Biochemist: The target is an Ig-like domain-containing protein from Actinomadura, possibly a single domain of it.

Target sequence: MRSLTALFLLLCAACTSHDPPKAAQPKPGPCESGDVTLTARRGERPPPLCLTVGAVLRVVAEPSSRQPWSPLTSTDEQVLSCVSRPGSEGTITATCTARRPGRATVATVTAPFPGDPRGPAQFRWTRQIEVVAHGRA

Starting minibinder sequence: QVYDDDDEFNEKIFKTLDKIHKALKEFKGTKSKSKRARLRRELRRRLRELREFLKEAKKRGNPDQAKALKYKIKKTIKEINQ

A model of the two together, with the target as the first chain:
């Protein structure tokens, strides 16, 4: 267990290390440019979304008054940079900018059960984001 | 919506959690042995409800929800035994 735990911690640290940027593998179909808005719903794991560099992704979480959503995180802020603001009824609105080609996963969670602030989150929403260079397939 | 029953399930969980919160607050605030015994019986009923919700969360494939329910069950048992 301790060796496996150390490996997991090292993998998280390795996620911040960047060699020369590599374009994401080509995806079939067009990537989104401009502004894209998504609704995050409890427990959804939608398919990957492709964005061009410079695109703006807005994520609005569904209401969750008793268990507010956490700020949206990106696994790679250099690829996809996100800023979140809390809204009414426990929702969030996150604005993410596609900065460079690569992959990032965005995620948010609902708060733990009321009265148990140190407990586990009840629901998670995630989406993989592929960023490609503008004007390239 | 095809998944409106997810909202109904979550609302049942919250109703049970509200009852647990209320009963625990009253349990912690009284020295009466008869009142504490009554509140323990109430809390044990609510624990049975949480265990049924845990089975349902596993059936629905909601592992984060199942983990949260397990945590609440264990914490409630600990608080009853204080």

Structural biologist: All the structures and outcomes here come from computation, not from experiment.

Biochemist: The first step is p.Asp7Asn + p.Lys67Asp. The binder's Asp7 grazes the target's Arg42, and its Lys67 rests on the target's Pro120. True or false: the variant is predicted to outperform the starting design.

Structural biologist: False, the two would roughly tie, so the start stays. Asn7 has no lasting contact, and Asp67 only brushes Pro120. Neither original contact seems to contribute much.

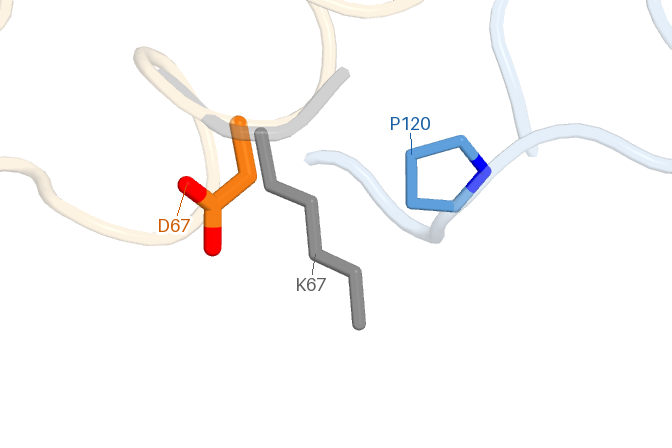
The p.Lys67Asp mutation beside Pro120, with the old side chain gray, the new one orange and target residues blue. Dashes in these pictures mark polar contacts in a single prediction; a bond that most other predictions lack is treated as absent in the text.

Biochemist: In p.Asp64Glu + p.Leu69Phe, both on helix 3, Asp64 has a salt bridge to the target's Arg124 and Leu69 lies against its Phe113. Is predicted binding stronger or weaker?

Structural biologist: Neither; about equal, so we keep the start. Glu64 hydrogen-bonds to the Arg124 backbone, and Phe69 still meets Phe113. Charge and hydrophobic character are preserved, which probably explains the tie.

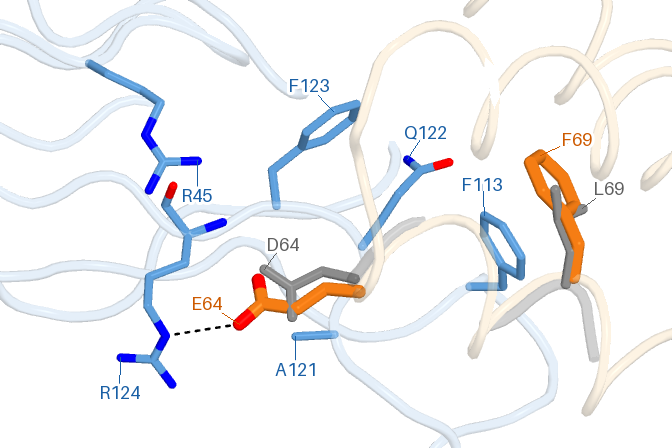
The p.Asp64Glu + p.Leu69Phe mutations with the target's Arg45, Phe113 and Arg124.

Biochemist: Phe14, on helix 1, sits against the target's Arg66, Gln67 and Pro114. Is p.Phe14Tyr predicted to bind less well than the start?

Structural biologist: No, it is predicted to bind better and becomes the best design so far. The ring stays against Arg66 and Gln67, and Tyr14 adds a hydrogen bond to Gln67. That may outweigh the contacts lost, including the one with Pro114.

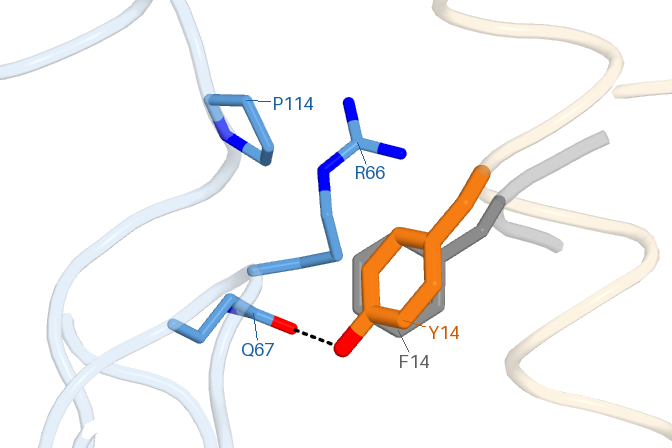
The p.Phe14Tyr mutation among the target's Arg66, Gln67 and Pro114.

Biochemist: Next is p.Asn10Leu + p.His21Asn. Asn10 touches the target's Phe123, while His21 has no regular partner. True or false: this would outperform the best design so far.

Structural biologist: True, by prediction, and both mutations carry forward. Leu10 lies against Phe123 and the target's Arg42, and Asn21 hydrogen-bonds to the backbone of its Pro114. Leucine suits an aromatic ring and arginine's aliphatic stem, but either mutation could supply the gain.

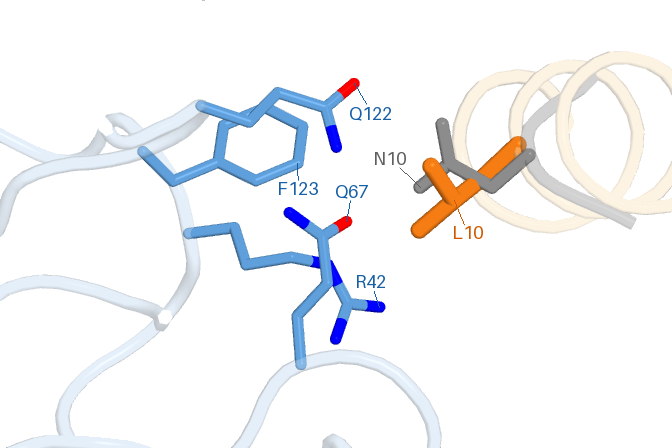
The p.Asn10Leu mutation near the target's Arg42 and Phe123.

Biochemist: With p.Asp64His + p.Lys75Asn, the binder residues being replaced form salt bridges to the target's Arg124 and Asp116, respectively. Stronger or weaker in the model?

Structural biologist: Weaker, so the pair is dropped. His64 rests on the target's Gln122, and Asn75 finds no stable partner. Losing complementary charges is the likely cost, though the two losses can't be separated.

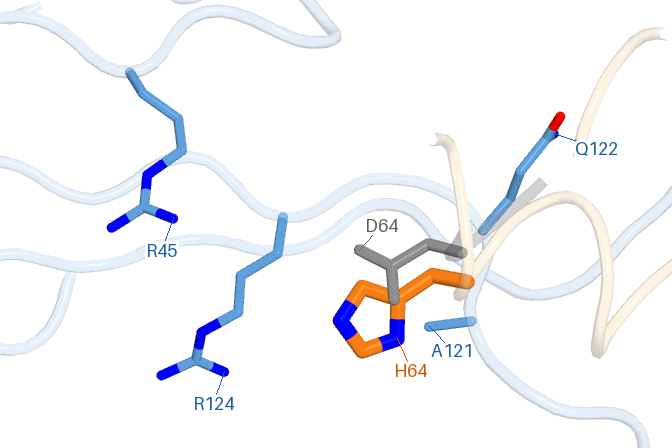
The p.Asp64His mutation near the target's Arg45, Gln122 and Arg124.

Biochemist: Consider p.Tyr71Phe + p.Lys72Arg. Tyr71 covers the target's Asp116, Gly119 and Pro120, and Lys72 forms a salt bridge with Asp116. Is this expected to bind less well?

Structural biologist: Yes, less well in the prediction, and it isn't kept. Phe71 retains those contacts and reaches the target's Arg118. Arg72 touches Asp116 but loses the salt bridge, so geometry may matter as well as charge. Tyrosine's missing hydroxyl could also contribute.

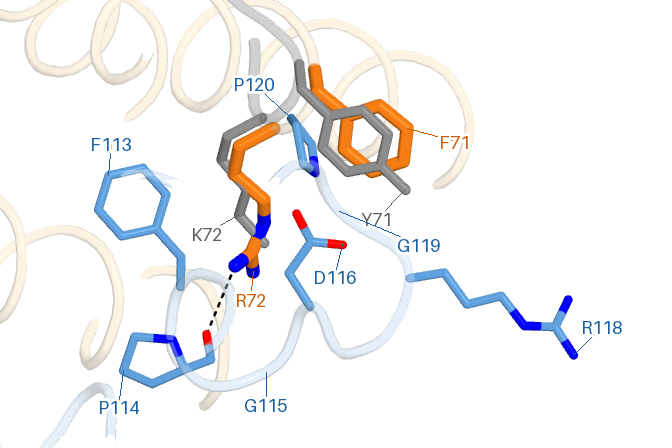
The p.Tyr71Phe + p.Lys72Arg mutations along the target loop from Phe113 to Pro120.

Biochemist: Now p.Tyr14Phe + p.Asn62Gln. Tyr14 contacts the target's Arg66, Gln67 and Pro114, hydrogen-bonding to Gln67, while Asn62, in a binder loop, has no consistent contact. True or false: this would beat the best design so far.

Structural biologist: True, it is predicted to bind better, and both mutations are adopted. Phe14 keeps the packing without the hydrogen bond, and Gln62 just skims the target's Gly43 and Phe123. Elsewhere, the binder's Gln65 gains contact with Phe123 and its Lys72 with the target's Phe113. The cause is unclear, but the hydroxyl at 14 is dispensable in this setting.

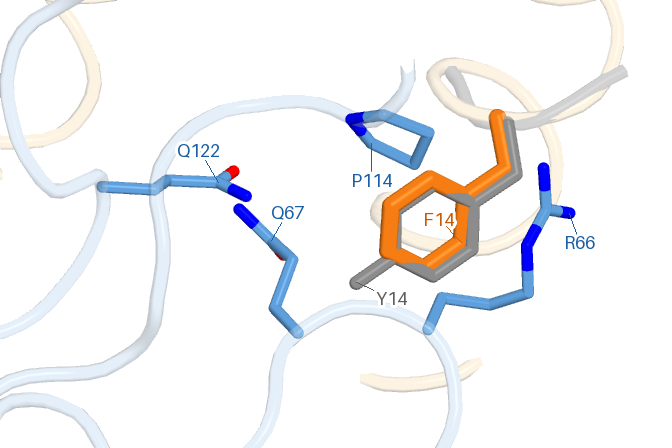
The p.Tyr14Phe mutation with the target's Arg66, Gln67 and Pro114.

Biochemist: For p.Gln65Asp + p.Ala68Trp, Gln65 hydrogen-bonds to the target's Gln122, including backbone to backbone, and leans on its Phe123. Ala68 sits against the target's Phe113 and Gln122. Is computed binding stronger or weaker?

Structural biologist: Much weaker, and the variant is discarded. No reliable bound arrangement emerges, so new contacts can't be described. Tryptophan may not fit where alanine does, and the shorter, charged aspartate may be a poor substitute for glutamine.

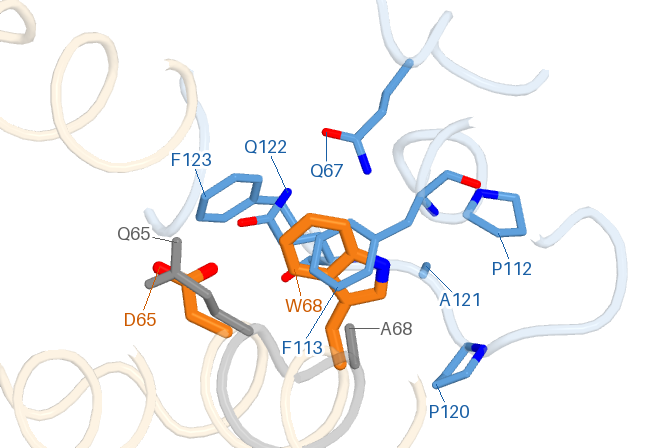
The p.Gln65Asp + p.Ala68Trp variant laid onto the earlier design's pose, near the target's Phe113, Gln122 and Phe123.

Biochemist: In p.Gln65Ser + p.Lys75Ile, Gln65 again starts against the target's Gln122 and Phe123, and Lys75 pairs with its Asp116. Does the model have this binding less well?

Structural biologist: Yes, the predicted drop is large, so neither mutation stays. Ser65 keeps only the backbone hydrogen bond to Gln122, and Ile75 hardly reaches Asp116. Glutamine's side-chain contacts and lysine's charge probably both count.

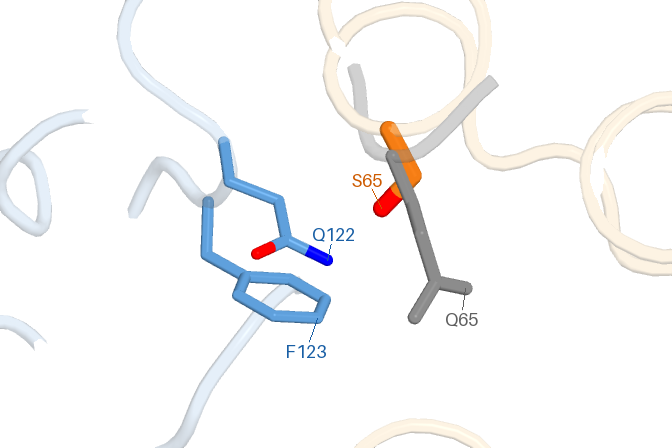
The p.Gln65Ser mutation beside the target's Gln122 and Phe123.

Biochemist: Then p.Phe14Gln + p.Gln65Tyr. Phe14 lies on the target's Arg66, Gln67 and Pro114, and Gln65 on its Gln122 and Phe123. True or false: predicted binding improves.

Structural biologist: False, it would fall far behind and is set aside. The model can't place the binder with confidence. Removing a broad ring from helix 1 or forcing one into helix 3 could be responsible.

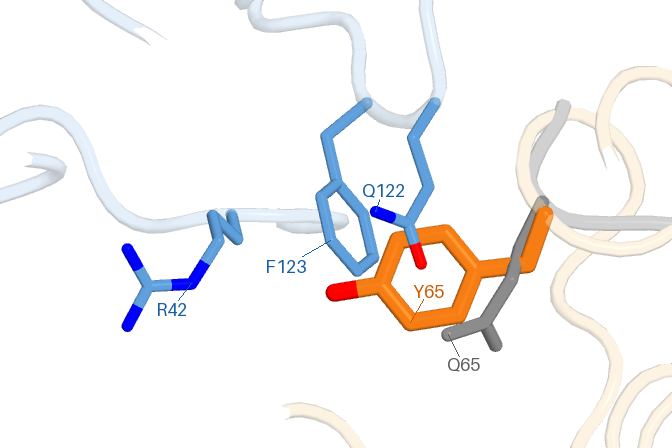
The p.Gln65Tyr mutation near the target's Arg42, Gln122 and Phe123, with the variant laid onto the earlier design's pose.

Biochemist: What about p.Leu10Asp + p.Asp18Glu? Leu10 touches the target's Arg42 and Phe123, and Asp18 has a salt bridge to its Arg66. Stronger or weaker, as modelled?

Structural biologist: Weaker, so the best design so far stands. Asp10 forms a salt bridge with Arg42 and still touches Phe123. Glu18 loses Arg66, which the binder's Glu11 picks up. The new ion pairs may not repay the cost of putting a charge beside an aromatic ring, though Glu18 could share the blame.

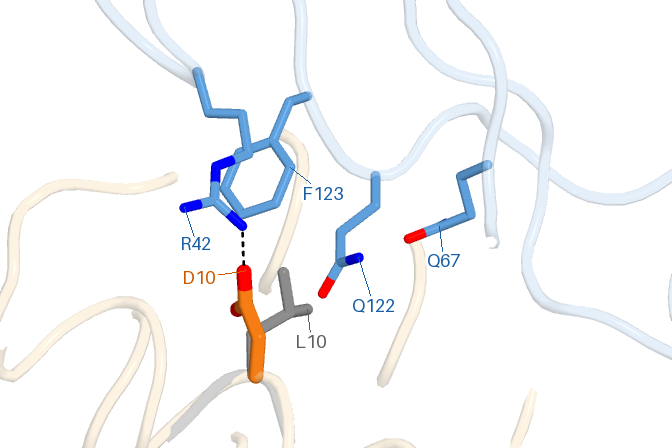
The p.Leu10Asp mutation near the target's Arg42 and Phe123.

Biochemist: Take p.Leu10Tyr alone, replacing the same leucine against the target's Arg42 and Phe123. Is it predicted to bind less well?

Structural biologist: Yes, predicted binding is weaker, and leucine stays. Tyr10 keeps both neighbors, reaches the target's Gln122 and hydrogen-bonds to its Gln67. Those extra contacts don't explain a loss; perhaps the bigger ring fits less comfortably.

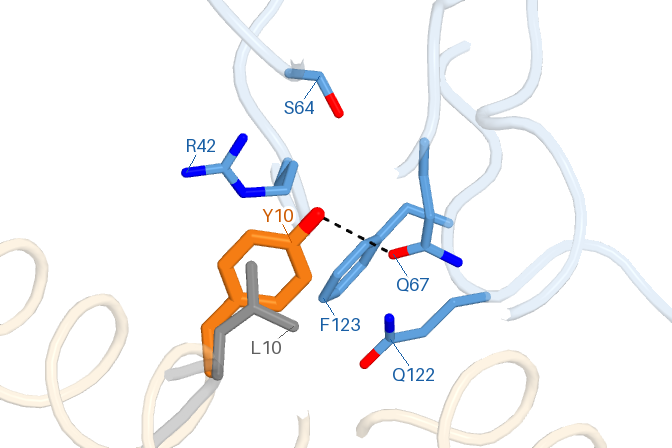
The p.Leu10Tyr mutation among the target's Arg42, Gln67, Gln122 and Phe123.

Biochemist: Next, p.Phe14Tyr + p.Leu17Phe. Phe14 meets the target's Arg66, Gln67 and Pro114, and Leu17 meets its Phe113. True or false: this would outperform the best design so far.

Structural biologist: False, it is predicted to do far worse and isn't retained. Tyr14 regains the Gln67 hydrogen bond, and both new rings touch Phe113, but the binder's Leu69 and Lys72 lose that residue. Since Tyr14 helps in an earlier setting, I suspect crowding by Phe17, though it isn't tried alone.

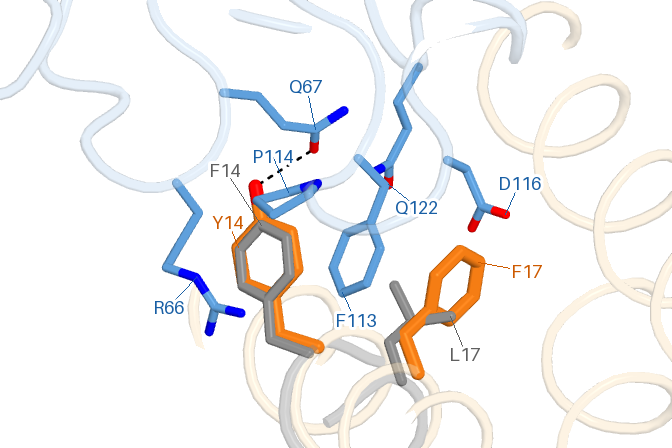
The p.Phe14Tyr + p.Leu17Phe mutations with the target's Arg66, Gln67 and Phe113.

Biochemist: In p.Ile13Gln + p.Leu17Trp, both original side chains press on the target's Phe113. Is the expected binding stronger or weaker?

Structural biologist: Far weaker, so both are rejected. Gln13 trades Phe113 for a hydrogen bond to the target's Gln122. Trp17 touches Phe113 and hydrogen-bonds to the target's Asp116, while the binder's Ala68 loses Phe113. New hydrogen bonds apparently can't replace a snug hydrophobic fit around that ring.

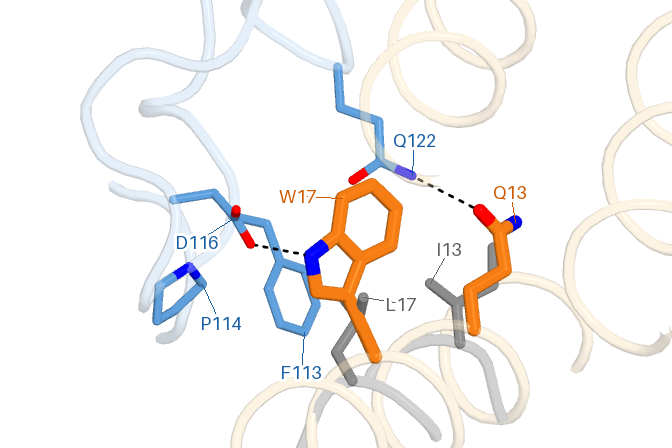
The p.Ile13Gln + p.Leu17Trp mutations near the target's Phe113, Asp116 and Gln122.

Biochemist: For p.Leu69His + p.Tyr71Asn, Leu69 contacts the target's Phe113, and Tyr71 spans its Asp116, Gly119 and Pro120. Is this computed to bind less well?

Structural biologist: Yes, far less well in the model, and it goes no further. There is no trustworthy bound structure to inspect. Phenylalanine at 69 is tolerated earlier, so added polarity there is one plausible cause, and losing the broad ring at 71 is another.

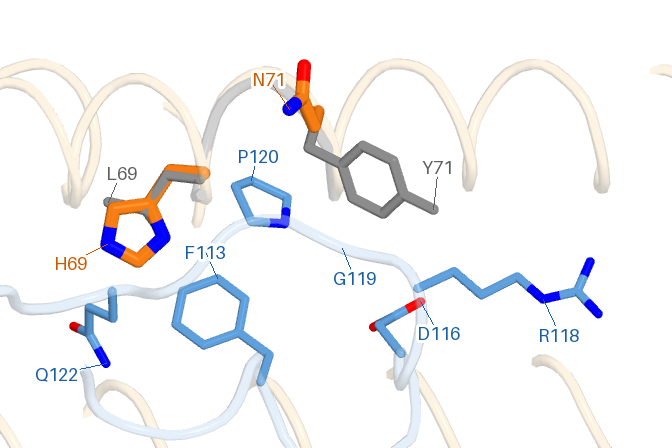
The p.Leu69His + p.Tyr71Asn variant laid onto the earlier design's pose, near the target's Phe113, Asp116, Gly119 and Pro120.

Biochemist: Now p.Lys72Tyr. Lys72 lies against the target's Phe113 and Asp116, with a salt bridge to the latter. True or false: the variant is predicted to come out ahead.

Structural biologist: False, it would trail by a wide margin, so lysine stays. Tyr72 touches both residues and the target's Pro120, but a hydrogen bond replaces the salt bridge. Contacts also shift on helix 1, where Leu10 loses the target's Arg42. Arg72 lacks that salt bridge too, suggesting that lysine's shape and charge together suit this spot.

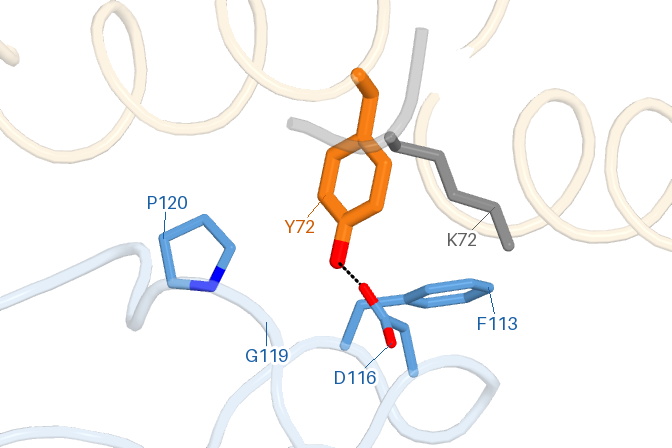
The p.Lys72Tyr mutation with the target's Phe113, Asp116 and Pro120.

Biochemist: With p.Lys67Glu, the binder residue being replaced rests on the target's Pro120. Stronger or weaker, by prediction?

Structural biologist: Neither; about equal, leaving the best design so far unchanged. Glu67 only grazes Pro120. Proline offers no charge to pair with, which may be why a reversal matters so little, as with Asp67 earlier.

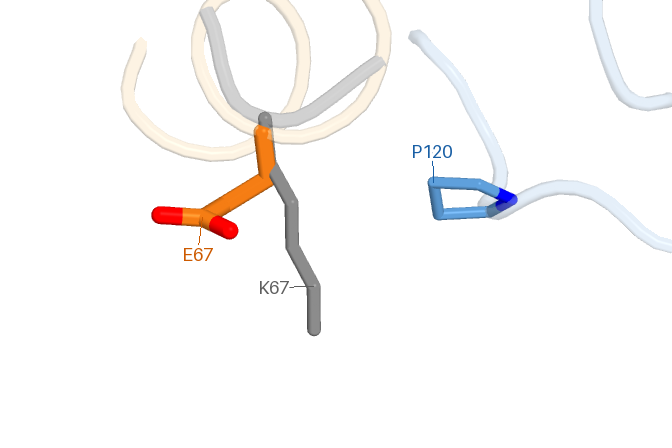
The p.Lys67Glu mutation beside the target's Pro120.

Biochemist: Consider p.Leu10Asp + p.Asn21Arg. Leu10 sits against the target's Arg42 and Phe123, and Asn21 hydrogen-bonds to its Pro114 backbone. Is this expected to bind less well?

Structural biologist: Yes, it is predicted to be much weaker and is dropped. Asp10 again pairs with Arg42, but Arg21 has no settled contact. The binder's Lys72 loses its packing, and Glu11 takes over the target's Arg66 from Asp18. The loss exceeds that of the other Asp10 variant, hinting that Asn21 is useful.

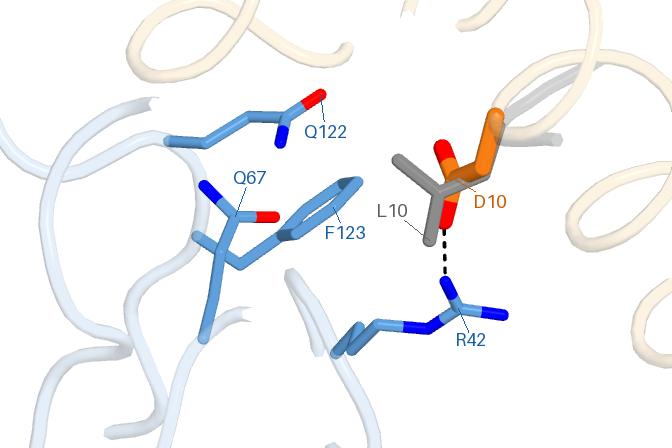
The p.Leu10Asp mutation with the target's Arg42, Gln122 and Phe123.

Biochemist: In p.Leu17Glu + p.Gln65Asp, Leu17 touches the target's Phe113, and Gln65 engages its Gln122 and Phe123. True or false: this would outperform the best design so far.

Structural biologist: False, predicted binding is far poorer, and the variant isn't kept. No dependable complex emerges. Both mutations would put a carboxylate beside an aromatic ring, where shedding water is probably costly.

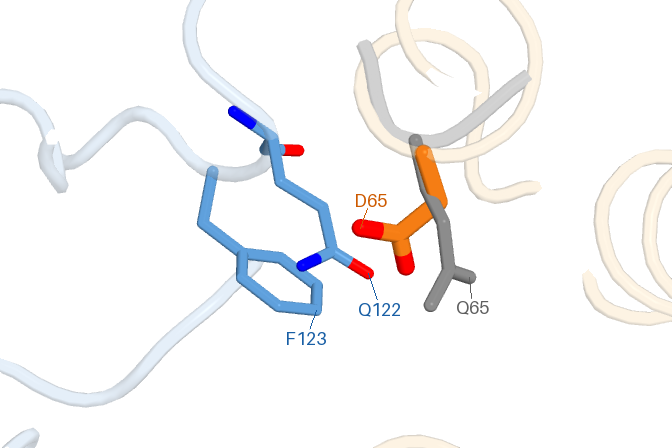
The p.Gln65Asp mutation near the target's Gln122 and Phe123, with the variant laid onto the earlier design's pose.

Biochemist: Which design comes out best overall?

Structural biologist: The one from the seventh step, carrying p.Asn10Leu + p.His21Asn + p.Asn62Gln, with position 14 back to phenylalanine. It is predicted to bind far better than the start, and its interface is modelled with confidence.

Final sequence: QVYDDDDEFLEKIFKTLDKINKALKEFKGTKSKSKRARLRRELRRRLRELREFLKEAKKRGQPDQAKALKYKIKKTIKEINQ

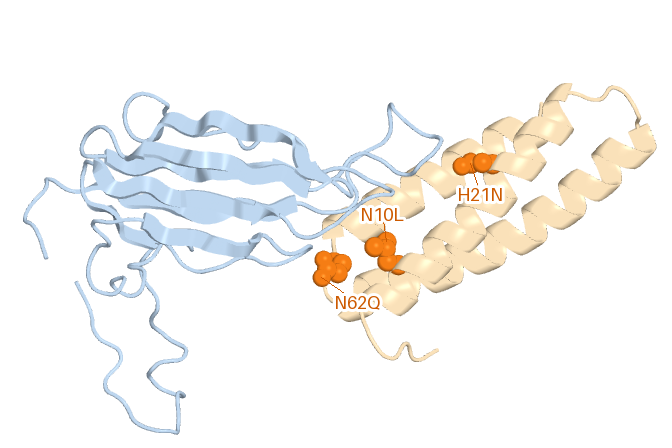
The whole final complex, with the target pale blue, the binder pale orange and side chains that differ from the start as orange spheres.

Biochemist: So what does this target want from a binder?

Structural biologist: The predictions favor a close hydrophobic fit around the target's Phe113, provided by Ile13 and Leu17 on helix 1 and Ala68 and Leu69 on helix 3. They favor leucine at binder position 10 against the target's Arg42 and Phe123, an aromatic ring at 14 against its Arg66 and Gln67, and Gln65 against its Gln122 and Phe123.

Around that core, the favored binder has Tyr71 lying along the target's loop, Lys72 and Lys75 pairing with its Asp116, and Asn21 reaching its Pro114 backbone. Acidic residues at 7, 18 and 64 face the target's arginines, while position 67 tolerates either charge.

The predictions argue against bulky rings at 17 or 68, tyrosine or aspartate at 10, polar replacements around Phe113, replacing Gln65, and giving up the salt bridges to Asp116. Most of that rests on paired mutations, so individual blame is uncertain; only the penalties for Tyr10 and Tyr72 are isolated.